The target is a bacterial benzene 1,2-dioxygenase.

Target sequence: MTIALETQVRVQNFIYAELRYLDDRDWDNWLSLFDEGVEFWVPAWDSEYETTTDPQSEMSLIFYSSRSGLEDRVFRIRTGLSAASTPLPRTCHIVSNIQITEASEGYGVTANWVSYAFRNGETTTFYGSYNYRILEDGSGFRIGAKKIIVMNDLIPTVLDIYNI

Starting binder: MSEKKKEELRSMHELLKKLFKELIAEGHDVEIVHEAQQLAREASPENGDYSEEAIISWVKLNLKALQ

Computed backbone of the complex, before any changes:
Amino acid sequence: MTIALETQVRVQNFIYAELRYLDDRDWDNWLSLFDEGVEFWVPAWDSEYETTTDPQSEMSLIFYSSRSGLEDRVFRIRTGLSAASTPLPRTCHIVSNIQITEASEGYGVTANWVSYAFRNGETTTFYGSYNYRILEDGSGFRIGAKKIIVMNDLIPTVLDIYNI
Amino acid sequence: MSEKKKEELRSMHELLKKLFKELIAEGHDVEIVHEAQQLAREASPENGDYSEEAIISWVKLNLKALQ
Repeated sequence: MTIALETQVRVQNFIYAELRYLDDRDWDNWLSLFDEGVEFWVPAWDSEYETTTDPQSEMSLIFYSSRSGLEDRVFRIRTGLSAASTPLPRTCHIVSNIQITEASEGYGVTANWVSYAFRNGETTTFYGSYNYRILEDGSGFRIGAKKIIVMNDLIPTVLDIYNI
Repeated sequence: MSEKKKEELRSMHELLKKLFKELIAEGHDVEIVHEAQQLAREASPENGDYSEEAIISWVKLNLKALQ
């Protein structure tokens, strides 16, 4: 099934904007992309080849069932209450291999990503895959779900929204 | 990263997986437990203490504060 080129460009630009807002530390615009009821999920690795699959019964690295959790993280970053984010790292996100499928209320999107974060003289690299559910209505696109797989074997103790 | 640090991260990961299931079985809210564990994980490098006792204590402190 083929997604029209115009739609492909629109969805791709929306994904690029999300990551640009993170790297620019434009928290207000970043938060505005998420639906109030967003599911934001970073599962944990349970074994060599499997992540945890049920955030209600198994640990996740990050799990929020609404935008309020993301708002709380942004609040801690902005106010200095996150010691791990002080100083805030310089970050760069790259996304590629974007695949878009139609869904009843918008689009499903898969992609691969890598991020670089420089803090305190060290660079840390994270990488993996994204799975989005993008909602579309008369006001434009919103993120209804974002699942982020972090492929790194060892997760450093500092893993926050700007790393993923 | 040193081999000691790698082992500490692996041990903390396994402890947190076990602790999560225990806290859910005790009836705590899933999202509050996730947040409490995330806060404890983020604090560990700053305090430098990765002992099982310290990690459990930080999780429970955060859990109380969030409720």

Every structure here is computed, so each effect on binding is a prediction rather than a measurement.

What happens with arginine in place of the binder's Phe20, which rests against target Ser57, Glu58 and Met59?

The candidate scores far below the starting design, which remains the running best. No reliable bound arrangement emerges, but a flexible, charged side chain probably substitutes poorly for a ring lying against this loop.

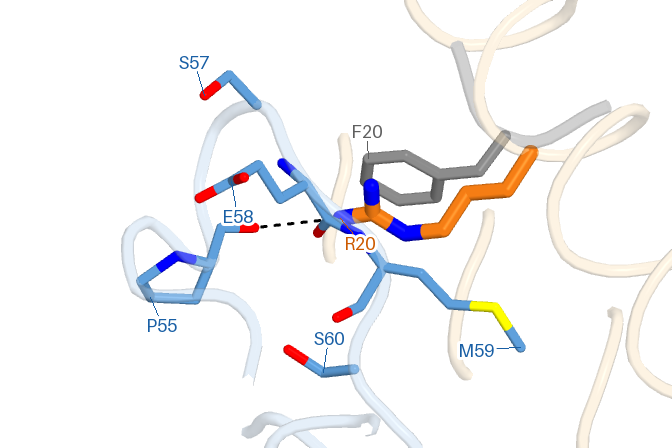
Arginine (orange) in place of binder Phe20 (gray), with target residues including Ser57, Glu58 and Met59 (blue). Only one of the repeated predictions is pictured each time, with dashes for its possible hydrogen bonds; the text counts only contacts that most of the models share.

What about methionine in place of that same Phe20, plus tryptophan in place of Glu42, which forms a salt bridge with target Arg73 near the like-charged Asp160?

This pair scores below the running best. Met20 keeps only target Met59, while Trp42 meets target Ile62, Arg73 and Asp160 and hydrogen-bonds to the Leu159 backbone. These gains may not repay the lost loop coverage and salt bridge.

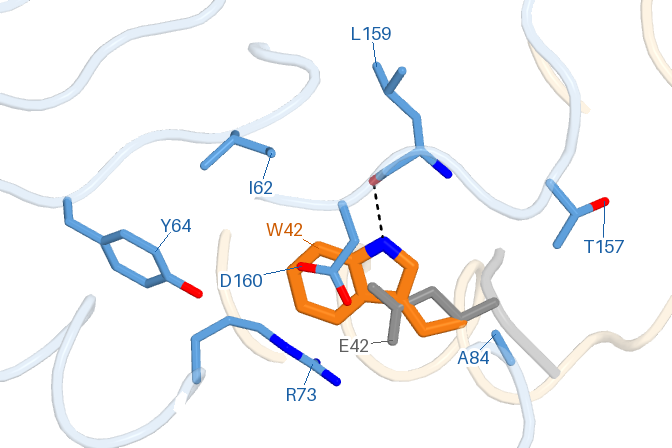
Tryptophan in place of binder Glu42, with target Ile62, Arg73, Leu159 and Asp160.

How does the binder fare with aspartate in place of Leu9, a first-helix residue touching target Pro156?

It scores below the running best. Asp9 only grazes target Ile155 and Thr157, suggesting that a short, charged side chain cannot replace leucine's nonpolar contact.

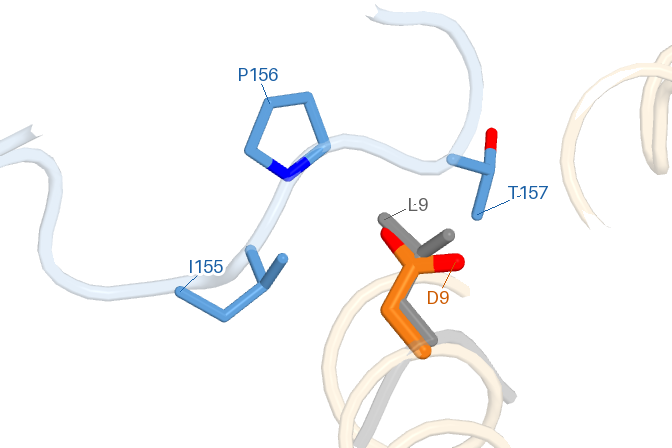
Aspartate in place of binder Leu9, with target Ile155, Pro156 and Thr157.

What follows from lysine in place of Leu16, which contacts target Met59, and tyrosine in place of Pro45, which brushes target Thr157?

The candidate scores above the running best, and both changes carry forward. Lys16 still meets target Met59, and Tyr45 reaches target Ala83, Ala84 and Val158. The ring plausibly adds buried surface, and removing proline may steady the second helix, though neither change is tested alone.

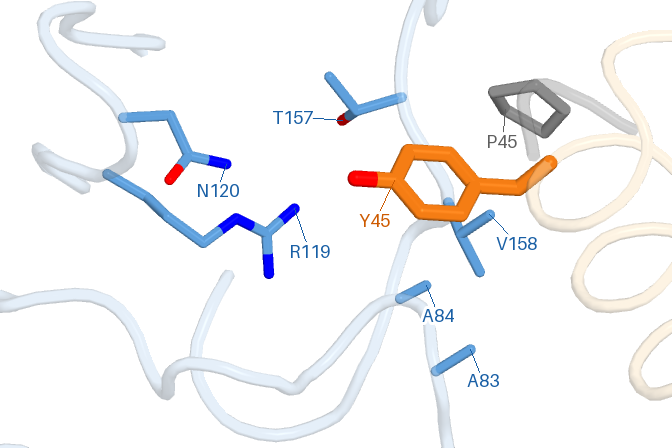
Tyrosine in place of binder Pro45, with target Ala83, Ala84 and Val158.

What comes of histidine in place of Phe20, alanine in place of Ser44 and arginine in place of Tyr45? The old rings cover the target's Met59 loop and Val158 patch, respectively, while Ser44 has no lasting contact.

Together they score far below the running best. His20 hydrogen-bonds to the backbone of target Glu58 and Met59, Ala44 stays uninvolved, and Arg45 trades the tyrosine's contacts for a position near target Arg119. Charge repulsion and lost nonpolar contact may both contribute.

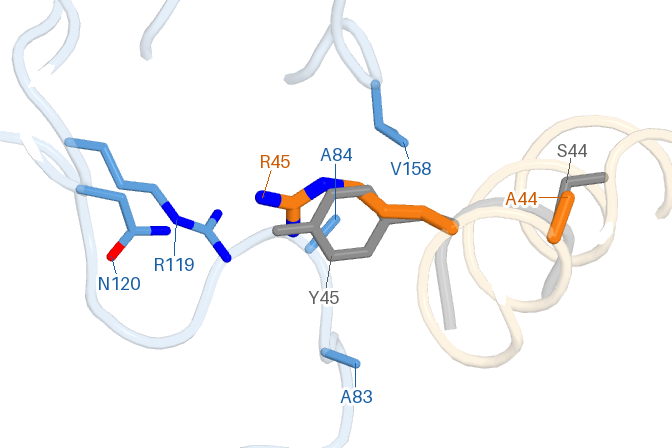
Arginine and alanine in place of binder Tyr45 and Ser44, with target Ala83, Ala84, Arg119 and Val158.

What is the effect of arginine in place of Lys21, which only skims target Ser57?

The result is about level with the running best, so lysine stays. Arginine makes the same faint contact, as might be expected of a similar residue at the interface's edge.

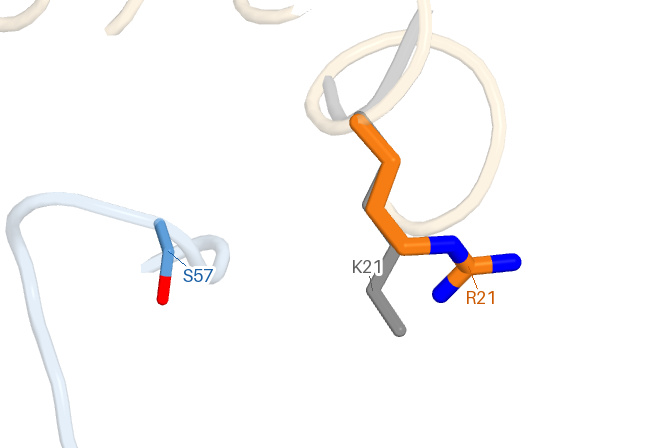
Arginine in place of binder Lys21, with target Ser57.

How about histidine in place of Gln38, which hydrogen-bonds to target Tyr64 and leans on target Arg73?

Scoring above the running best, this candidate takes over. His38 both touches and hydrogen-bonds to target Arg73. A compact polar ring may suit that arginine's flat, charged end.

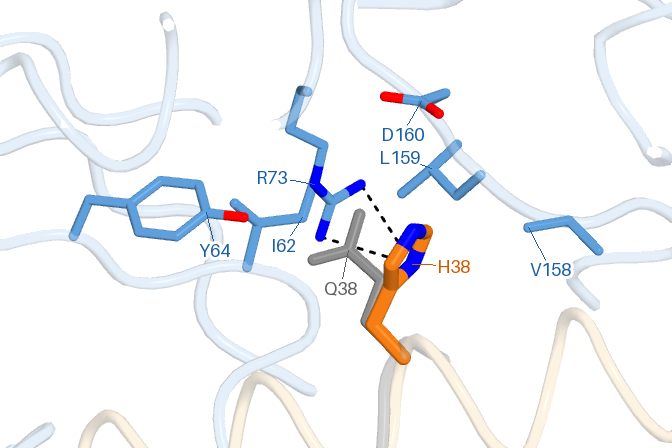
Histidine in place of binder Gln38, with target Tyr64 and Arg73.

What happens with threonine in place of His34, which lies against target Met59, Ser60 and Phe63, and lysine in place of the binder's Leu61, which has no regular target contact?

The pair scores about the same as the running best and is not kept. Thr34 touches target Ile62 instead, and Lys61 stays off the interface. A new salt bridge from binder Glu35 to target Arg73 may offset the lost ring contacts.

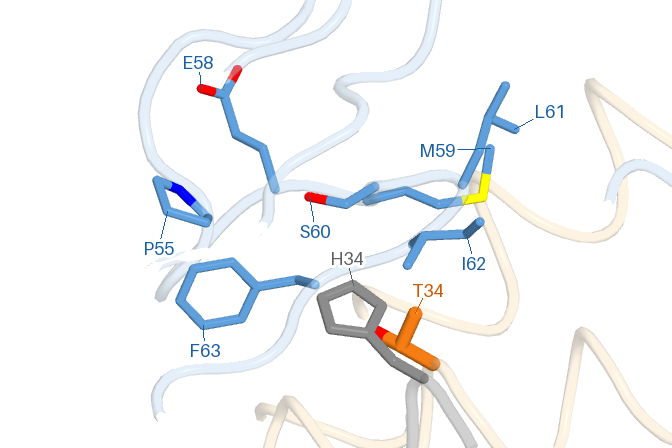
Threonine in place of binder His34, with target Met59, Ser60, Ile62 and Phe63.

And histidine in place of Arg41, which contacts target Val158 and hydrogen-bonds to the neighboring Thr157 backbone?

It scores neither clearly above nor below the running best, and arginine remains. His41 keeps the contact with target Val158 without the hydrogen bond, suggesting that this bond adds little.

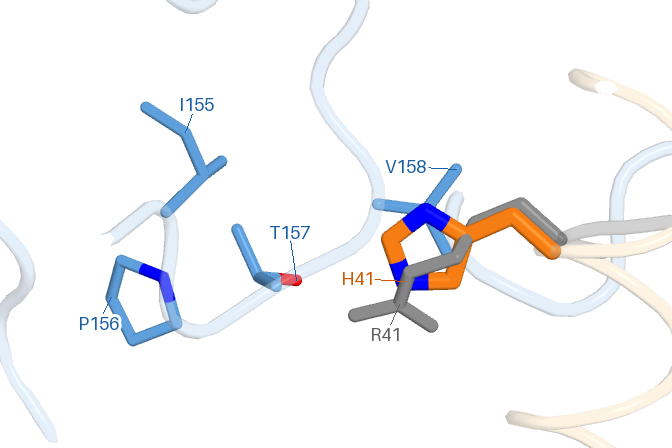
Histidine in place of binder Arg41, with target Thr157 and Val158.

What do leucine in place of Lys16, alanine in place of Val30 and serine in place of Leu39 do together? The old residues touch target Met59, Gln56 and Arg76, respectively.

This combination scores above the running best, and all three changes carry forward. Leu16 and Ala30 keep the same partners, while Ser39 hardly reaches target Arg76. The restored leucine may suit the target's nonpolar Met59, and binder Glu35 gains a salt bridge to target Arg73, but no single change can be credited.

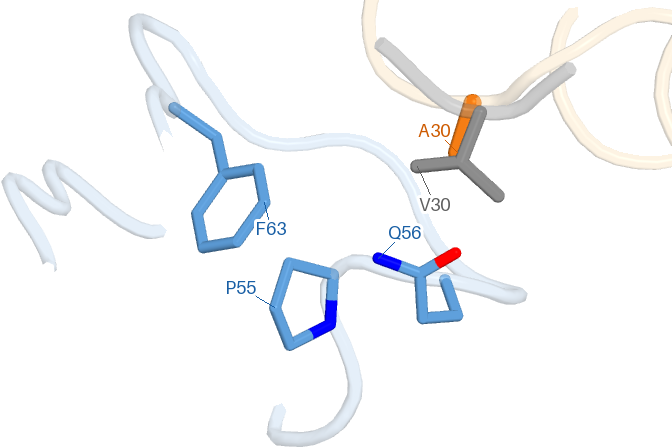
Alanine in place of binder Val30, with target Pro55, Gln56 and Phe63.

What if arginine in place of Phe20, on the target's Met59 loop, comes with valine in place of Glu31, which touches target Phe63 and Tyr64 and hydrogen-bonds to Ser65?

The candidate lands far below the running best. Arg20 bonds to the backbone of target Pro55 and Glu58, while Val31 retains only target Phe63. The new bonds apparently cannot make up for losing both the ring and the glutamate's hydrogen bonds.

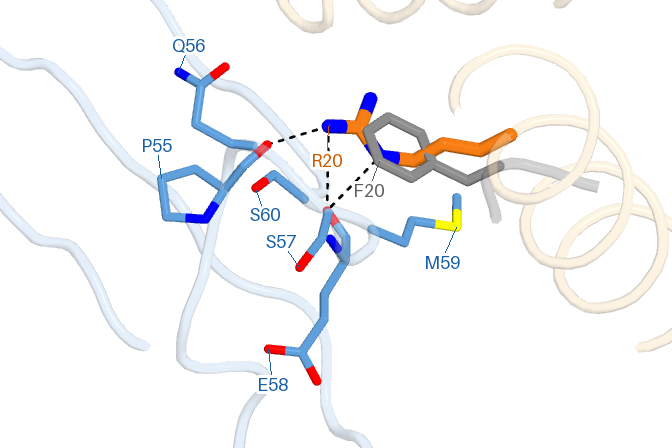
Arginine in place of binder Phe20, with target Pro55, Glu58 and Met59.

How do tryptophan in place of both Leu16 and His34, and isoleucine in place of Glu42, compare? Leu16 touches target Met59; His34 touches target Pro55, Met59 and Phe63 and bonds to the Ser60 backbone; Glu42 meets target Val158 and bonds to Ser82.

They score below the running best. Trp16 keeps target Met59, Trp34 shifts to target Leu61 through Tyr64, and Ile42 meets target Ala84. Lost hydrogen bonds, including one from binder Glu35 to target Tyr64, may outweigh the added nonpolar surface.

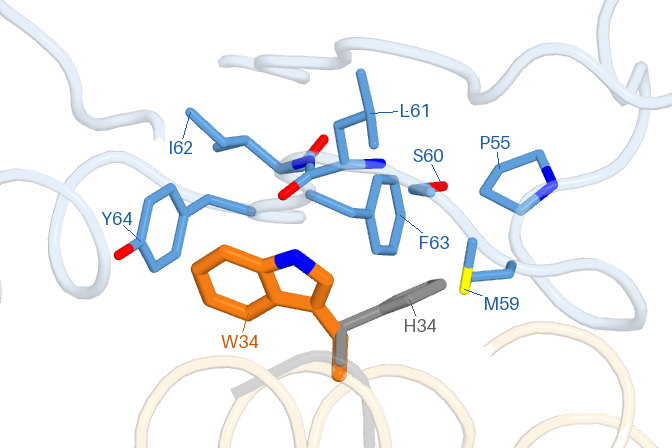
Tryptophan in place of binder His34, with target Ser60, Leu61, Ile62, Phe63 and Tyr64.

What about tyrosine in place of Leu9, which contacts target Leu154 and Pro156, with leucine in place of His38, now hydrogen-bonded to the target's Leu159 backbone?

This candidate scores below the running best. Tyr9 exchanges target Pro156 for Ile155, and Leu38 touches target Arg73 but loses the backbone bond. Either change could be responsible, perhaps partly by loosening binder Tyr45's hold on target Ile155 and Pro156.

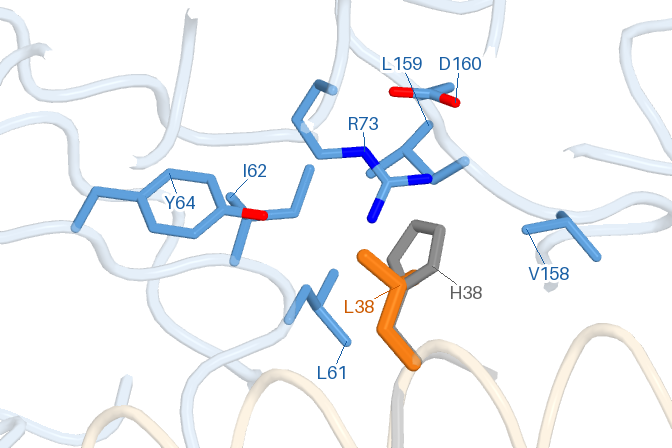
Leucine in place of binder His38, with target Arg73 and Leu159.

What does phenylalanine in place of His38, the partner of the target's Leu159 backbone, do alone?

It roughly ties the running best and is not adopted. Phe38 lies against target Ile62, Arg73, Val158, Leu159 and Asp160, so broader contact may balance the missing hydrogen bond.

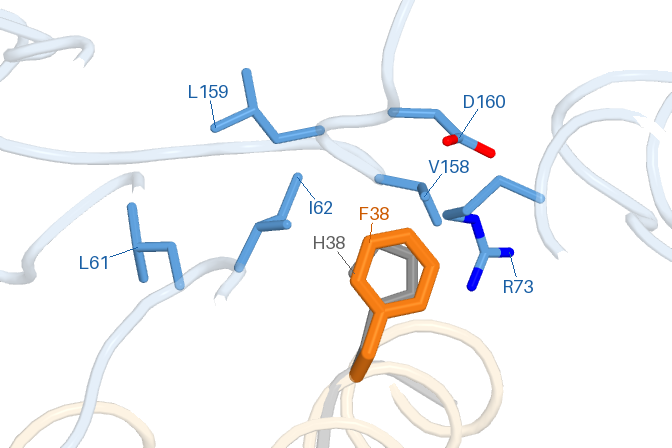
Phenylalanine in place of binder His38, with target Ile62, Arg73 and Val158 through Asp160.

What results from isoleucine in place of His13, which hydrogen-bonds to the target's Trp45 backbone, and tryptophan in place of Phe20, which covers target Ser57 through Met59?

The pair scores far below the running best. Trp20 covers the same residues, but Ile13 merely brushes target Met59, and binder Lys17 loses its bonds to target Asp46 while gaining one to the Trp45 backbone. The disturbed polar contacts, the larger ring or both may be the cause.

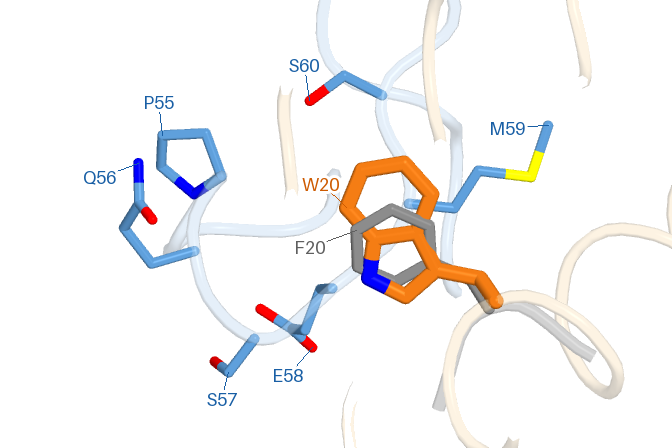
Tryptophan in place of binder Phe20, with target Ser57, Glu58 and Met59.

How does tyrosine fare in place of His38, with its bond to the target's Leu159 backbone?

It scores about even with the running best, so histidine stays. Tyr38 keeps that bond, adds one to target Arg73 and touches target Ile62 and Val158. Binder Glu35 and Glu42 lose hydrogen bonds, possibly canceling the gain.

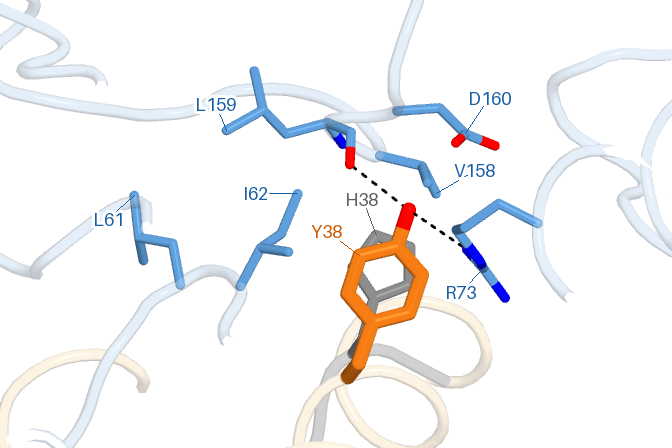
Tyrosine in place of binder His38, with target Ile62, Arg73, Val158 and Leu159.

What if phenylalanine in place of that same His38 comes with methionine in place of Lys17, which touches target Met59 and holds target Asp46 by a salt bridge and a backbone hydrogen bond?

The candidate scores on a par with the running best, and neither change is kept. Phe38 repeats its broad contacts, while Met17 rests against target Asp46, Thr52 and Met59, perhaps compensating for the lost polar bonds.

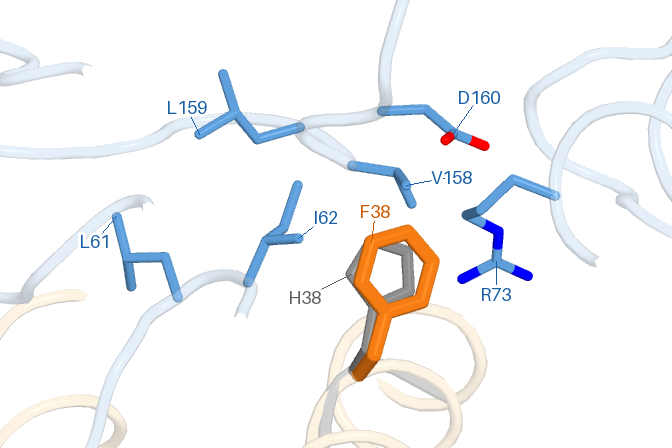
Phenylalanine in place of binder His38, with target Ile62, Arg73 and Leu159.

Which design comes out best overall?

It has alanine in place of Val30, histidine in place of Gln38, serine in place of Leu39 and tyrosine in place of Pro45, with position 16 back to leucine. It scores far above the start, and its interface is predicted with confidence.

Best binder: MSEKKKEELRSMHELLKKLFKELIAEGHDAEIVHEAQHSAREASYENGDYSEEAIISWVKLNLKALQ

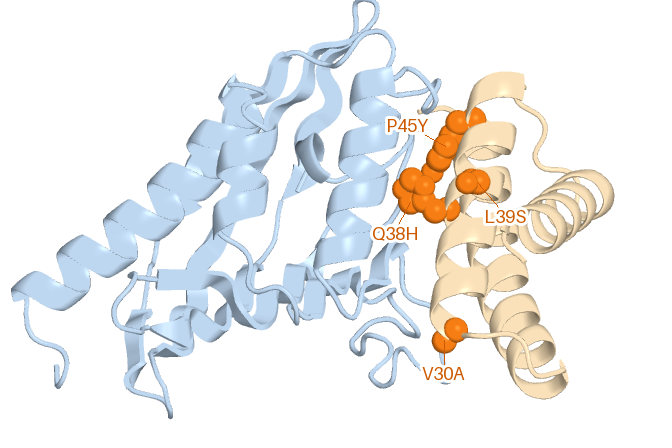
The final complex, with the target pale blue, the binder pale orange and side chains that differ from the start as orange spheres.

What does this target want from a binder?

On the binder's first helix, the predictions favor Phe20 against target Ser57 through Met59, nonpolar Leu9 against target Pro156, and possibly Leu16 and a hydrogen-bonding His13. On the second, they favor a ring at position 38 near target Arg73 and Leu159, with histidine, phenylalanine and tyrosine about equal. Combined changes also point to Tyr45 beside target Val158 and allow small residues at 30 and 39. The best model keeps acidic Glu31 bonded to target Ser65, and Glu35 paired with target Arg73 and Arg76. Binder positions 17, 21, 34 and 41 show some latitude.

The predictions disfavor replacing Phe20 or putting aspartate at position 9. Less certainly, because these changes come in combinations, they argue against positive charge at 45 near target Arg119, leucine at 38, and trading the hydrogen bonds at 13, 31, 34 or 42 for nonpolar bulk.